# Nanobody variants against a bacterial TNase-like domain-containing protein

Target sequence: MKILSLLILLSLTLSTTFTGKVIKITDGDTIVVLTDDKEQIKIRLEGIDCPESSQDFGTKAKQATSELCFGKQVKIIKSGEDKYGRTLGYVLVGDVNVNEELLRLGMDWHYKQYNKDEELAKIEMQARTKKVGLWSQPNPVAPWDFRRK

Starting nanobody, numbered sequentially rather than by an antibody scheme: QVQLQESGGGLVQPGGSLRLSCAASGFTVSRWVMGWFRQAPGKEREFVAASLSFIGVTNYADSVKGRFTISTDNAKNTVYLQMNSLNSGDTAVYYCAALRKVRGFYVEAEYYAYWGQGTQVTVSS

Here is the predicted structure of the unmutated complex.
């Protein structure tokens, strides 16, 4: 009874995971992974939103994502799919969580409207307080606000 | 073997300029996070500037923004700190530091593994 209850709770908290090689960086929050089965899967990095390509730090964010994971074997912790059919997930290179490191570098925003991960929120707040990356700008504009202008 | 060697410190009058150099060996400065820190007497070491050349990012402490410029010369494997409009608050020992991986917060001294010996900058009237 207790073992079955623990297994049920564990399975309810587990996300689907898979591995592959990062073969393309589309932008600061979107990559393409080639699996061992030779499928190409577009991954939208869960919980973060990168500056637009025409926005300050847009190119820097893309370059940071490339430096963290391009050409590397990654583990994807799938968290869902968006309405455009992209896989939402966390990207791991060994013990490095790429979603979190992009926030620590001040390259991306925590996308609070769509993600309630408290650890991502904490990391973004630390980057803001320490004025890292894009937080060194006097009036940073969120990508979702930049898109409305 | 990683080594960092600062030079260019000295005595300068208020409003003056000075350029610090950090010659690096054992690694390529354009591939690492390069930082400048300073420590005034009786104070803790504080962040001054960082260069992440591999992603085109520079970062400055608020107290030096607009007056100091970090730059790199890849051919010489050297990092510079151009210091303009110096004032007495800039008097300190200046340290060059290097961080191999982009982990943690690069504006915090605790994440840097490699340090130079420091060069004294004194701004006196």

Every structure and effect on binding described here comes from computation, not from an experiment.

1. The predicted affinity of the Val102 to Leu variant, set against the starting nanobody, comes out ahead. In the binder's CDR3 loop, valine rests against target Leu105. Leucine keeps that contact and reaches target Leu68, while the backbone of binder Gly104 gains a hydrogen bond to target Glu101. The longer side chain probably fits this hydrophobic patch more fully. The swap is carried forward.

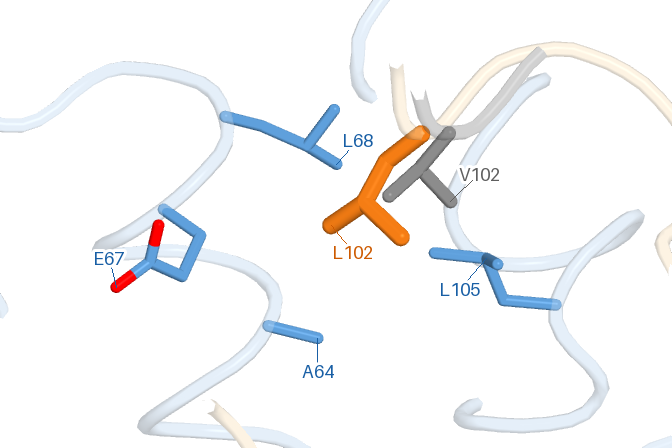
Val102 to Leu, with the old side chain in gray, the new one in orange, and target Ala64, Glu67, Leu68 and Leu105 in blue. Throughout, dashed lines are the polar contacts of just the one model drawn; the text counts only contacts that most of the models share.

2. What Tyr106 to Val does to modelled binding is weaken it sharply. This CDR3 tyrosine lies against target Leu105 and Val132 and hydrogen-bonds to the backbone of target Gly133. Valine only grazes the hydrophobic pair, and its side chain cannot form the bond. New contacts from binder Val57 to target Met107 and binder Asn59 to target Val132 apparently cannot replace the ring and its hydroxyl, so Tyr106 stays.

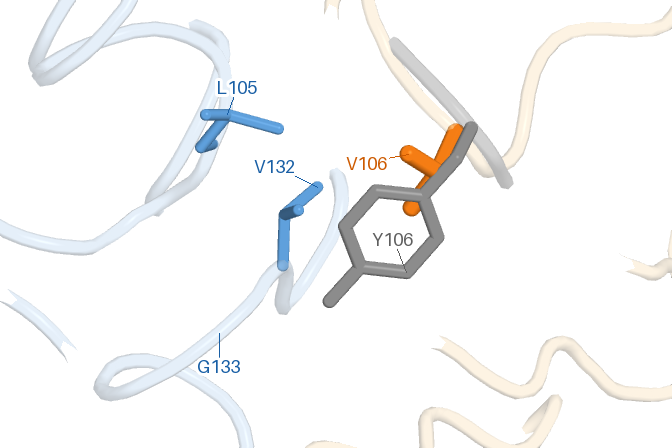
Tyr106 to Val, beside target Leu105, Val132 and Gly133.

3. The predictions suggest that the Phe105 to Leu variant binds less strongly than the best design so far. The CDR3 phenylalanine nestles among the target's helical residues Arg104, Gln126, Ala127 and Lys130, whereas leucine meets only target Val132. Binder Leu102 gains a contact with target Ala64, and binder Arg103 a salt bridge to target Glu101, but the broad ring seems to be worth more. Phe105 is retained.

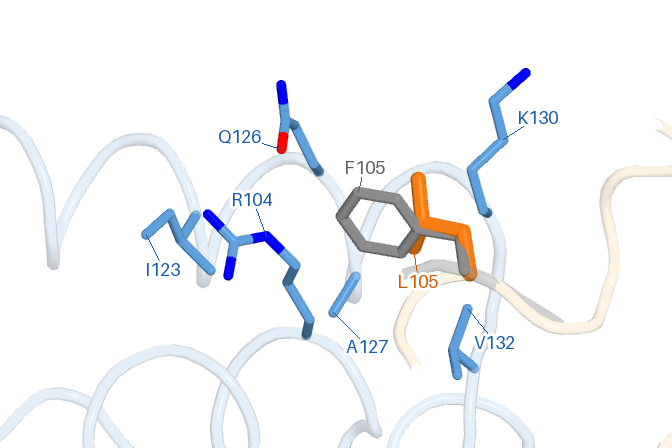
Phe105 to Leu, among target Arg104, Gln126, Ala127, Lys130 and Val132.

4. Once Ile55 to Lys and Tyr106 to Arg are introduced, the computed interaction weakens greatly. Beforehand, Ile55 in CDR2 touches target Gln63 and Ala64, and Tyr106 covers target Leu105 and Val132. The variant cannot be placed reliably on the target, so its contacts are unknown. Burying charge against largely nonpolar surface may be costly, though neither swap can be blamed alone. Both are dropped.

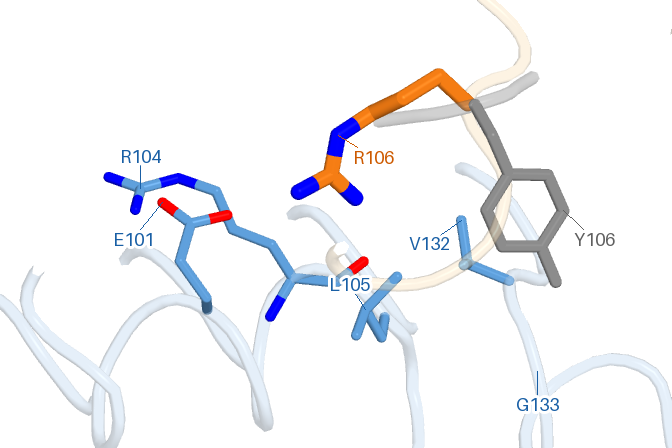
Tyr106 to Arg, laid onto the earlier design's pose near target Leu105, Val132 and Gly133.

5. Here is the takeaway for Gly104 to Pro: predicted binding deteriorates severely. The backbone of this CDR3 glycine hydrogen-bonds to target Glu101, and with proline no dependable arrangement of the complex emerges. Proline lacks a backbone amide hydrogen and restricts how a loop can bend, either of which could disrupt this part of the interface. Gly104 stays.

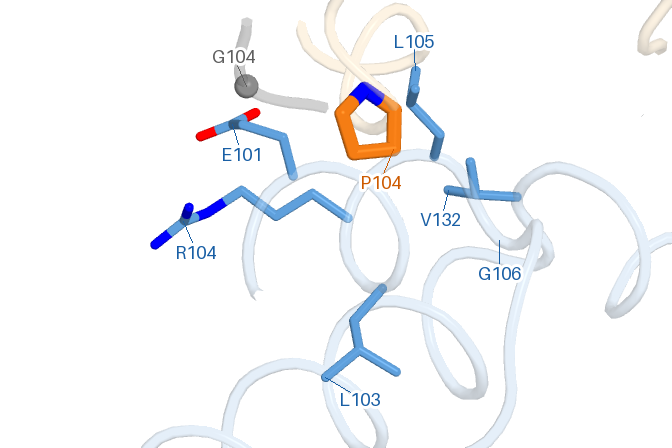
Gly104 to Pro, overlaid on the earlier design's pose with target Glu101, Arg104, Leu105 and Val132.

6. Lys101 to Arg with Glu108 to Asp is predicted to be neutral for binding, relative to the best design so far. Both CDR3 swaps conserve charge. Neither lysine nor arginine at binder position 101 engages the target steadily, and aspartate, like glutamate, lies against target Lys130 and forms a salt bridge with it. The shorter acid appears sufficient, but neither swap is adopted.

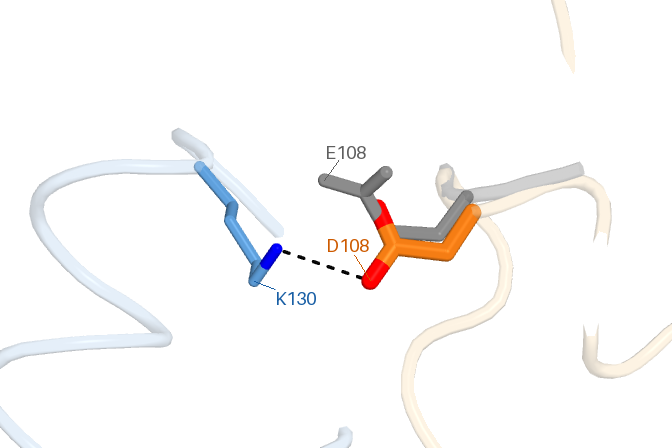
Glu108 to Asp, next to target Lys130.

7. The computed affinity of the variant combining Thr58 to Glu and Glu108 to Asp comes out about even with the best design so far. Position 58 in CDR2 has no lasting contact with the target before or after. Binder Asp108 keeps the salt bridge to target Lys130, this time without the close packing, which suggests that the charge pairing matters more. Neither swap is kept.

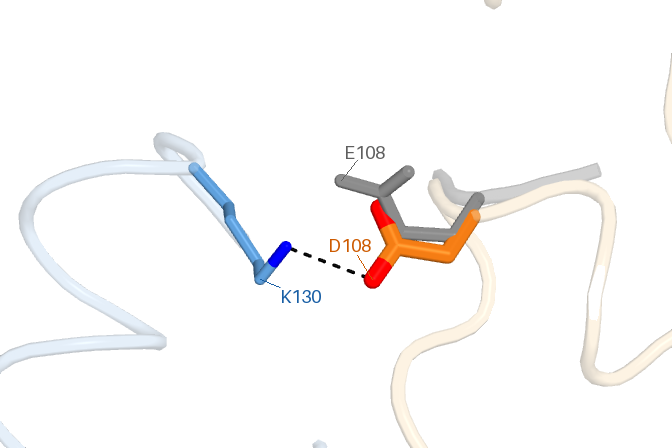
Glu108 to Asp in this variant, shown with target Lys130.

8. What Phe54 to Ile and Leu102 to Tyr together do to predicted binding is weaken it drastically. Phe54 in CDR2 leans on target Glu67, and binder Leu102 sits against target Leu68 and Leu105. The variant's placement is too uncertain to show what replaces these contacts. Tyrosine may be too bulky or polar for the patch, but losing the CDR2 ring could also matter. Both swaps are discarded.

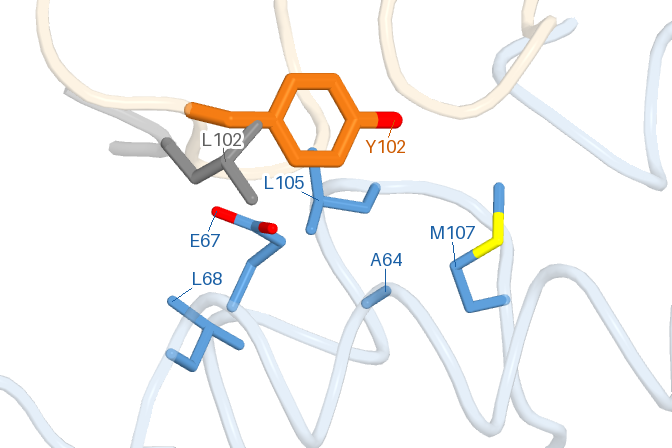
Leu102 to Tyr, laid onto the earlier design's pose beside target Glu67, Leu68, Leu105 and Met107.

9. In the model, the variant with Trp32 to Tyr and Phe105 to Arg seems to bind far less strongly than the best design so far. Trp32 in CDR1 makes no steady contact, while binder Phe105 fits between target residues that include Arg104 and Lys130. No trustworthy bound structure results. Repulsion between the new arginine and those positive neighbours is plausible, although a role for Trp32 in supporting the loops cannot be excluded. Neither swap goes forward.

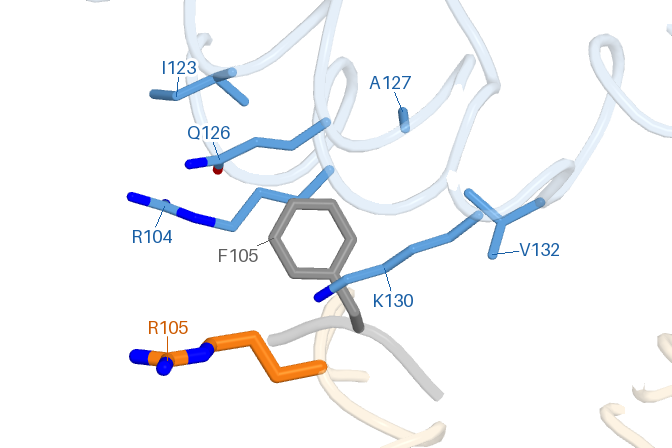
Phe105 to Arg, with target Arg104, Gln126, Ala127 and Lys130.

10. Once Leu52 to Arg and Leu102 to Phe are introduced, the modelled interaction becomes much weaker. Leu52 in CDR2 only brushes target Leu105, which binder Leu102 also contacts, and the variant finds no well-defined position on the target. A charge beside this hydrophobic patch, a rigid ring within it, or both could be responsible. The binder keeps both leucines.

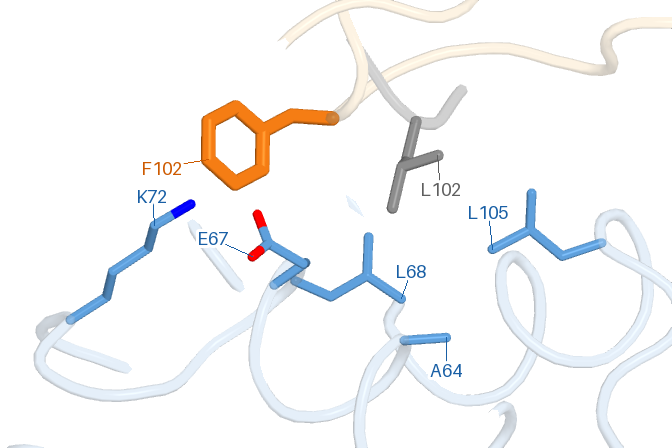
Leu102 to Phe, superimposed on the earlier design's pose near target Glu67, Leu68, Lys72 and Leu105.

11. The takeaway for Val57 to Met with Ala113 to Asp is that predicted binding improves. In CDR2, valine touches only target Lys60, whereas methionine also reaches target Phe57, Met107 and Gly133. Binder Ile55 gains a contact with target Met107, although binder Asn59 loses its hydrogen bond to the backbone of target Gly133. Position 113 in CDR3 has no steady contact in either form. The long, flexible methionine is therefore the likelier contributor, but it is not tested alone. Both swaps are carried forward.

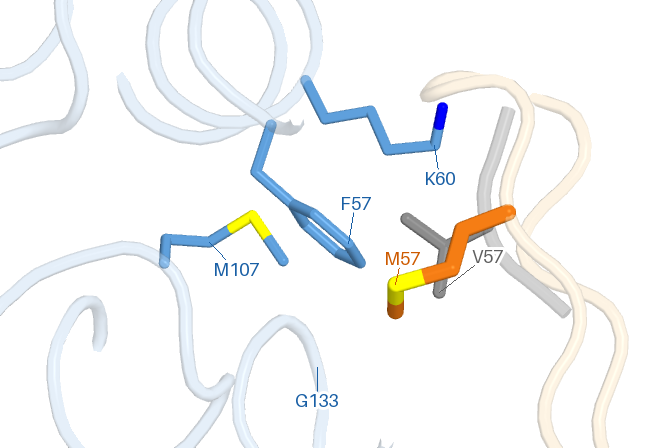
Val57 to Met, against target Phe57, Lys60, Met107 and Gly133.

12. Phe105 to Glu is expected to be highly detrimental to binding, relative to the best design so far. The ring's contacts with target Arg104, Gln126, Ala127 and Lys130 disappear, and the new carboxylate sits near the like charge of target Glu101. Binder Ile55 also loses touch with target Met107, and binder Arg103 loses its salt bridge to target Asp95. Despite its basic residues, this site seems to favor a ring over an acid. Phe105 stays.

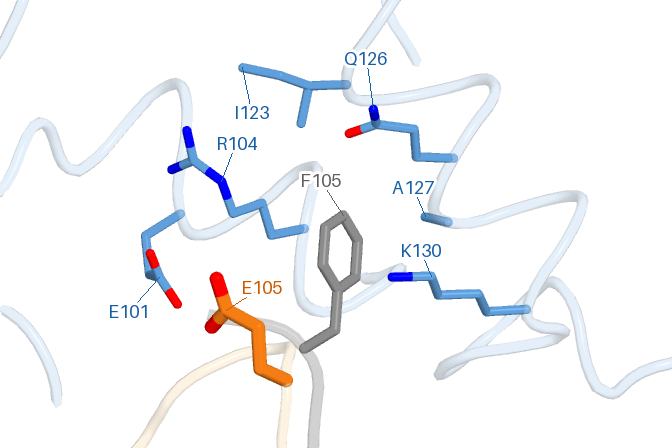
Phe105 to Glu, among target Glu101, Arg104, Gln126, Ala127 and Lys130.

13. The predicted affinity of the variant with Leu102 to Arg and Arg103 to Lys comes out far behind the best design so far. In that design, binder Leu102 contacts target Glu67, Leu68 and Leu105. Arginine keeps the leucine contacts and trades target Glu67 for Glu101, while binder Lys103 preserves the salt bridge to target Asp95. Binder Phe105 gains target Val132, but the backbone hydrogen bonds from binder Gly56 to target Lys60 and binder Gly104 to target Glu101 are lost. Accommodating arginine may displace both loops, though the swaps are not separated. Both are dropped.

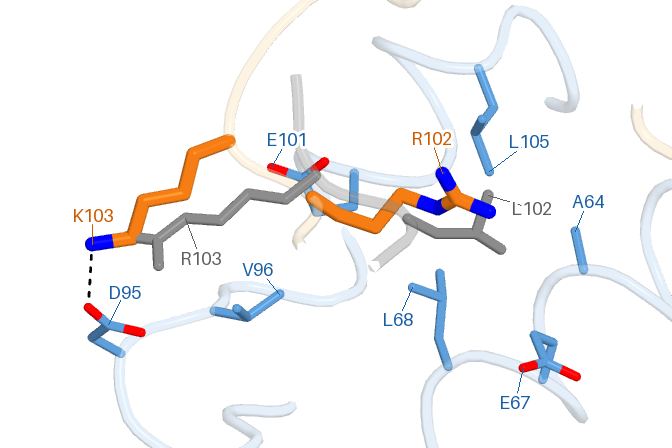
Leu102 to Arg and Arg103 to Lys, with target Glu67, Leu68, Asp95, Glu101 and Leu105.

14. What Met57 to Val and Leu102 to Pro do to computed binding is weaken it substantially. Valine retreats to target Lys60 alone, and proline retains only target Leu105. Binder Asn59 recovers its hydrogen bond to target Gly133, but the salt bridge from binder Arg103 to target Asp95 breaks. Both shorter side chains cover less of the target, and proline may also distort CDR3. Met57 and Leu102 remain.

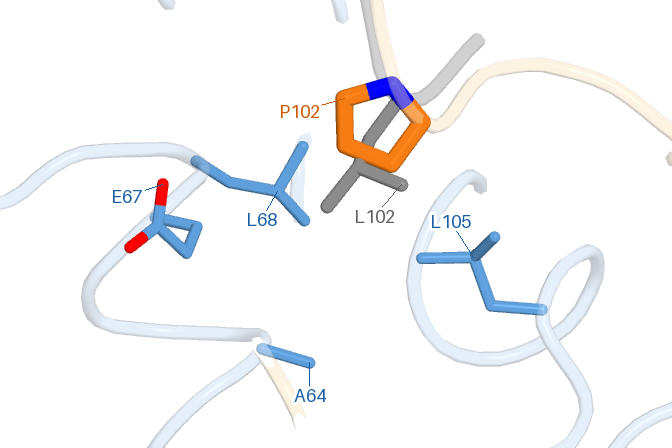
Leu102 to Pro, beside target Ala64, Glu67, Leu68 and Leu105.

15. It seems from the prediction that the Phe105 to Trp variant binds about as strongly as the best design so far. Tryptophan keeps the phenylalanine's contacts and extends to target Ile123 and Val132. Lys65 in the binder's framework gains a hydrogen bond to the backbone of target Ser136, while binder Glu108 loses its packing against target Lys130. The site appears to accept a larger aromatic ring, but the contacts do not fully explain why the extra reach brings no gain. The swap is not adopted.

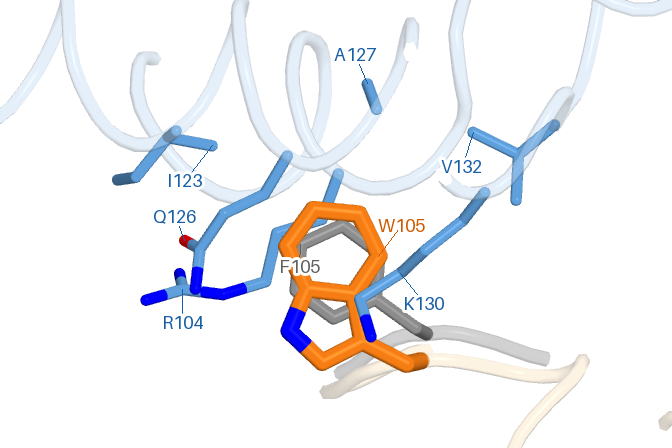
Phe105 to Trp, among target Arg104, Ile123, Gln126, Ala127, Lys130 and Val132.

16. Once Ile55 to Asp and Leu102 to His are introduced, the predicted interaction weakens steeply. Binder Ile55 lies along target Gln63, Ala64 and Met107, and binder Leu102 along target Glu67, Leu68 and Leu105. The variant has no reliable docked position. Making both hydrophobic side chains polar probably undermines their packing, although each swap's share is unknown. Neither is kept.

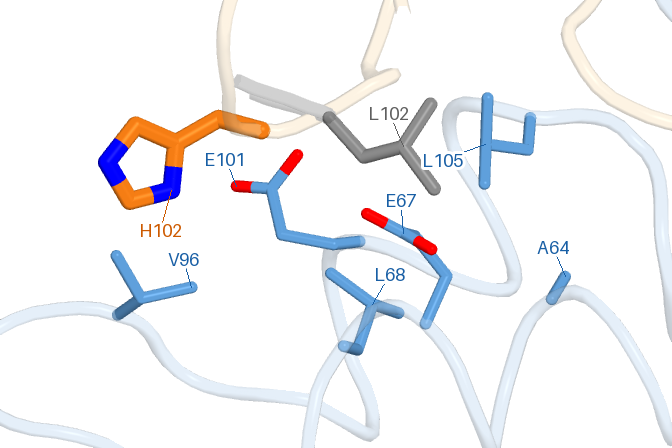
Leu102 to His, laid onto the earlier design's pose near target Ala64, Glu67, Leu68 and Leu105.

The best design overall is variant 11, which carries Val57 to Met, Val102 to Leu and Ala113 to Asp. It is predicted to bind far better than the starting nanobody, and its interface is modelled with confidence.

Final sequence: QVQLQESGGGLVQPGGSLRLSCAASGFTVSRWVMGWFRQAPGKEREFVAASLSFIGMTNYADSVKGRFTISTDNAKNTVYLQMNSLNSGDTAVYYCAALRKLRGFYVEAEYYDYWGQGTQVTVSS

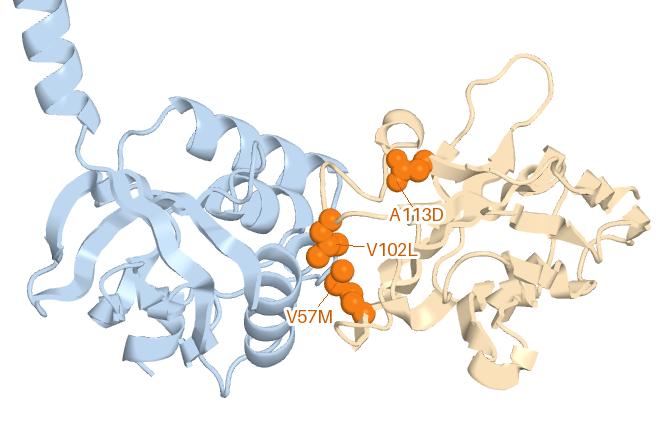
The final complex, with the target in pale blue, the binder in pale orange, and binder Met57, Leu102 and Asp113 as orange spheres.

The predictions favor a binder whose CDR3 covers the target's hydrophobic surface with closely fitting side chains. Leucine is the best residue tried at position 102, facing target Leu68 and Leu105. Position 105 wants an aromatic ring, either phenylalanine or tryptophan, between target Arg104 and Lys130. Tyr106 supplies both packing and a hydrogen bond to the backbone of target Gly133, and Gly104 offers its own backbone to target Glu101. In CDR2, the favored design has Phe54 against target Glu67, Ile55 against target Ala64, and Met57 reaching target Phe57 and Met107.

Polar contacts surround this core. Binder Arg103 pairs with target Asp95, binder Asp62 with target Lys131, and either acid at binder position 108 with target Lys130. Binder Gly56 and Asn59 hydrogen-bond to target Lys60 and Lys131, respectively.

The predictions disfavor proline at binder position 104, leucine or glutamate at 105, and valine at 106. Aromatic, charged or proline residues at 102, charges at 52 or 55, and arginine at 105 or 106 also look best avoided, although that evidence comes only from paired swaps.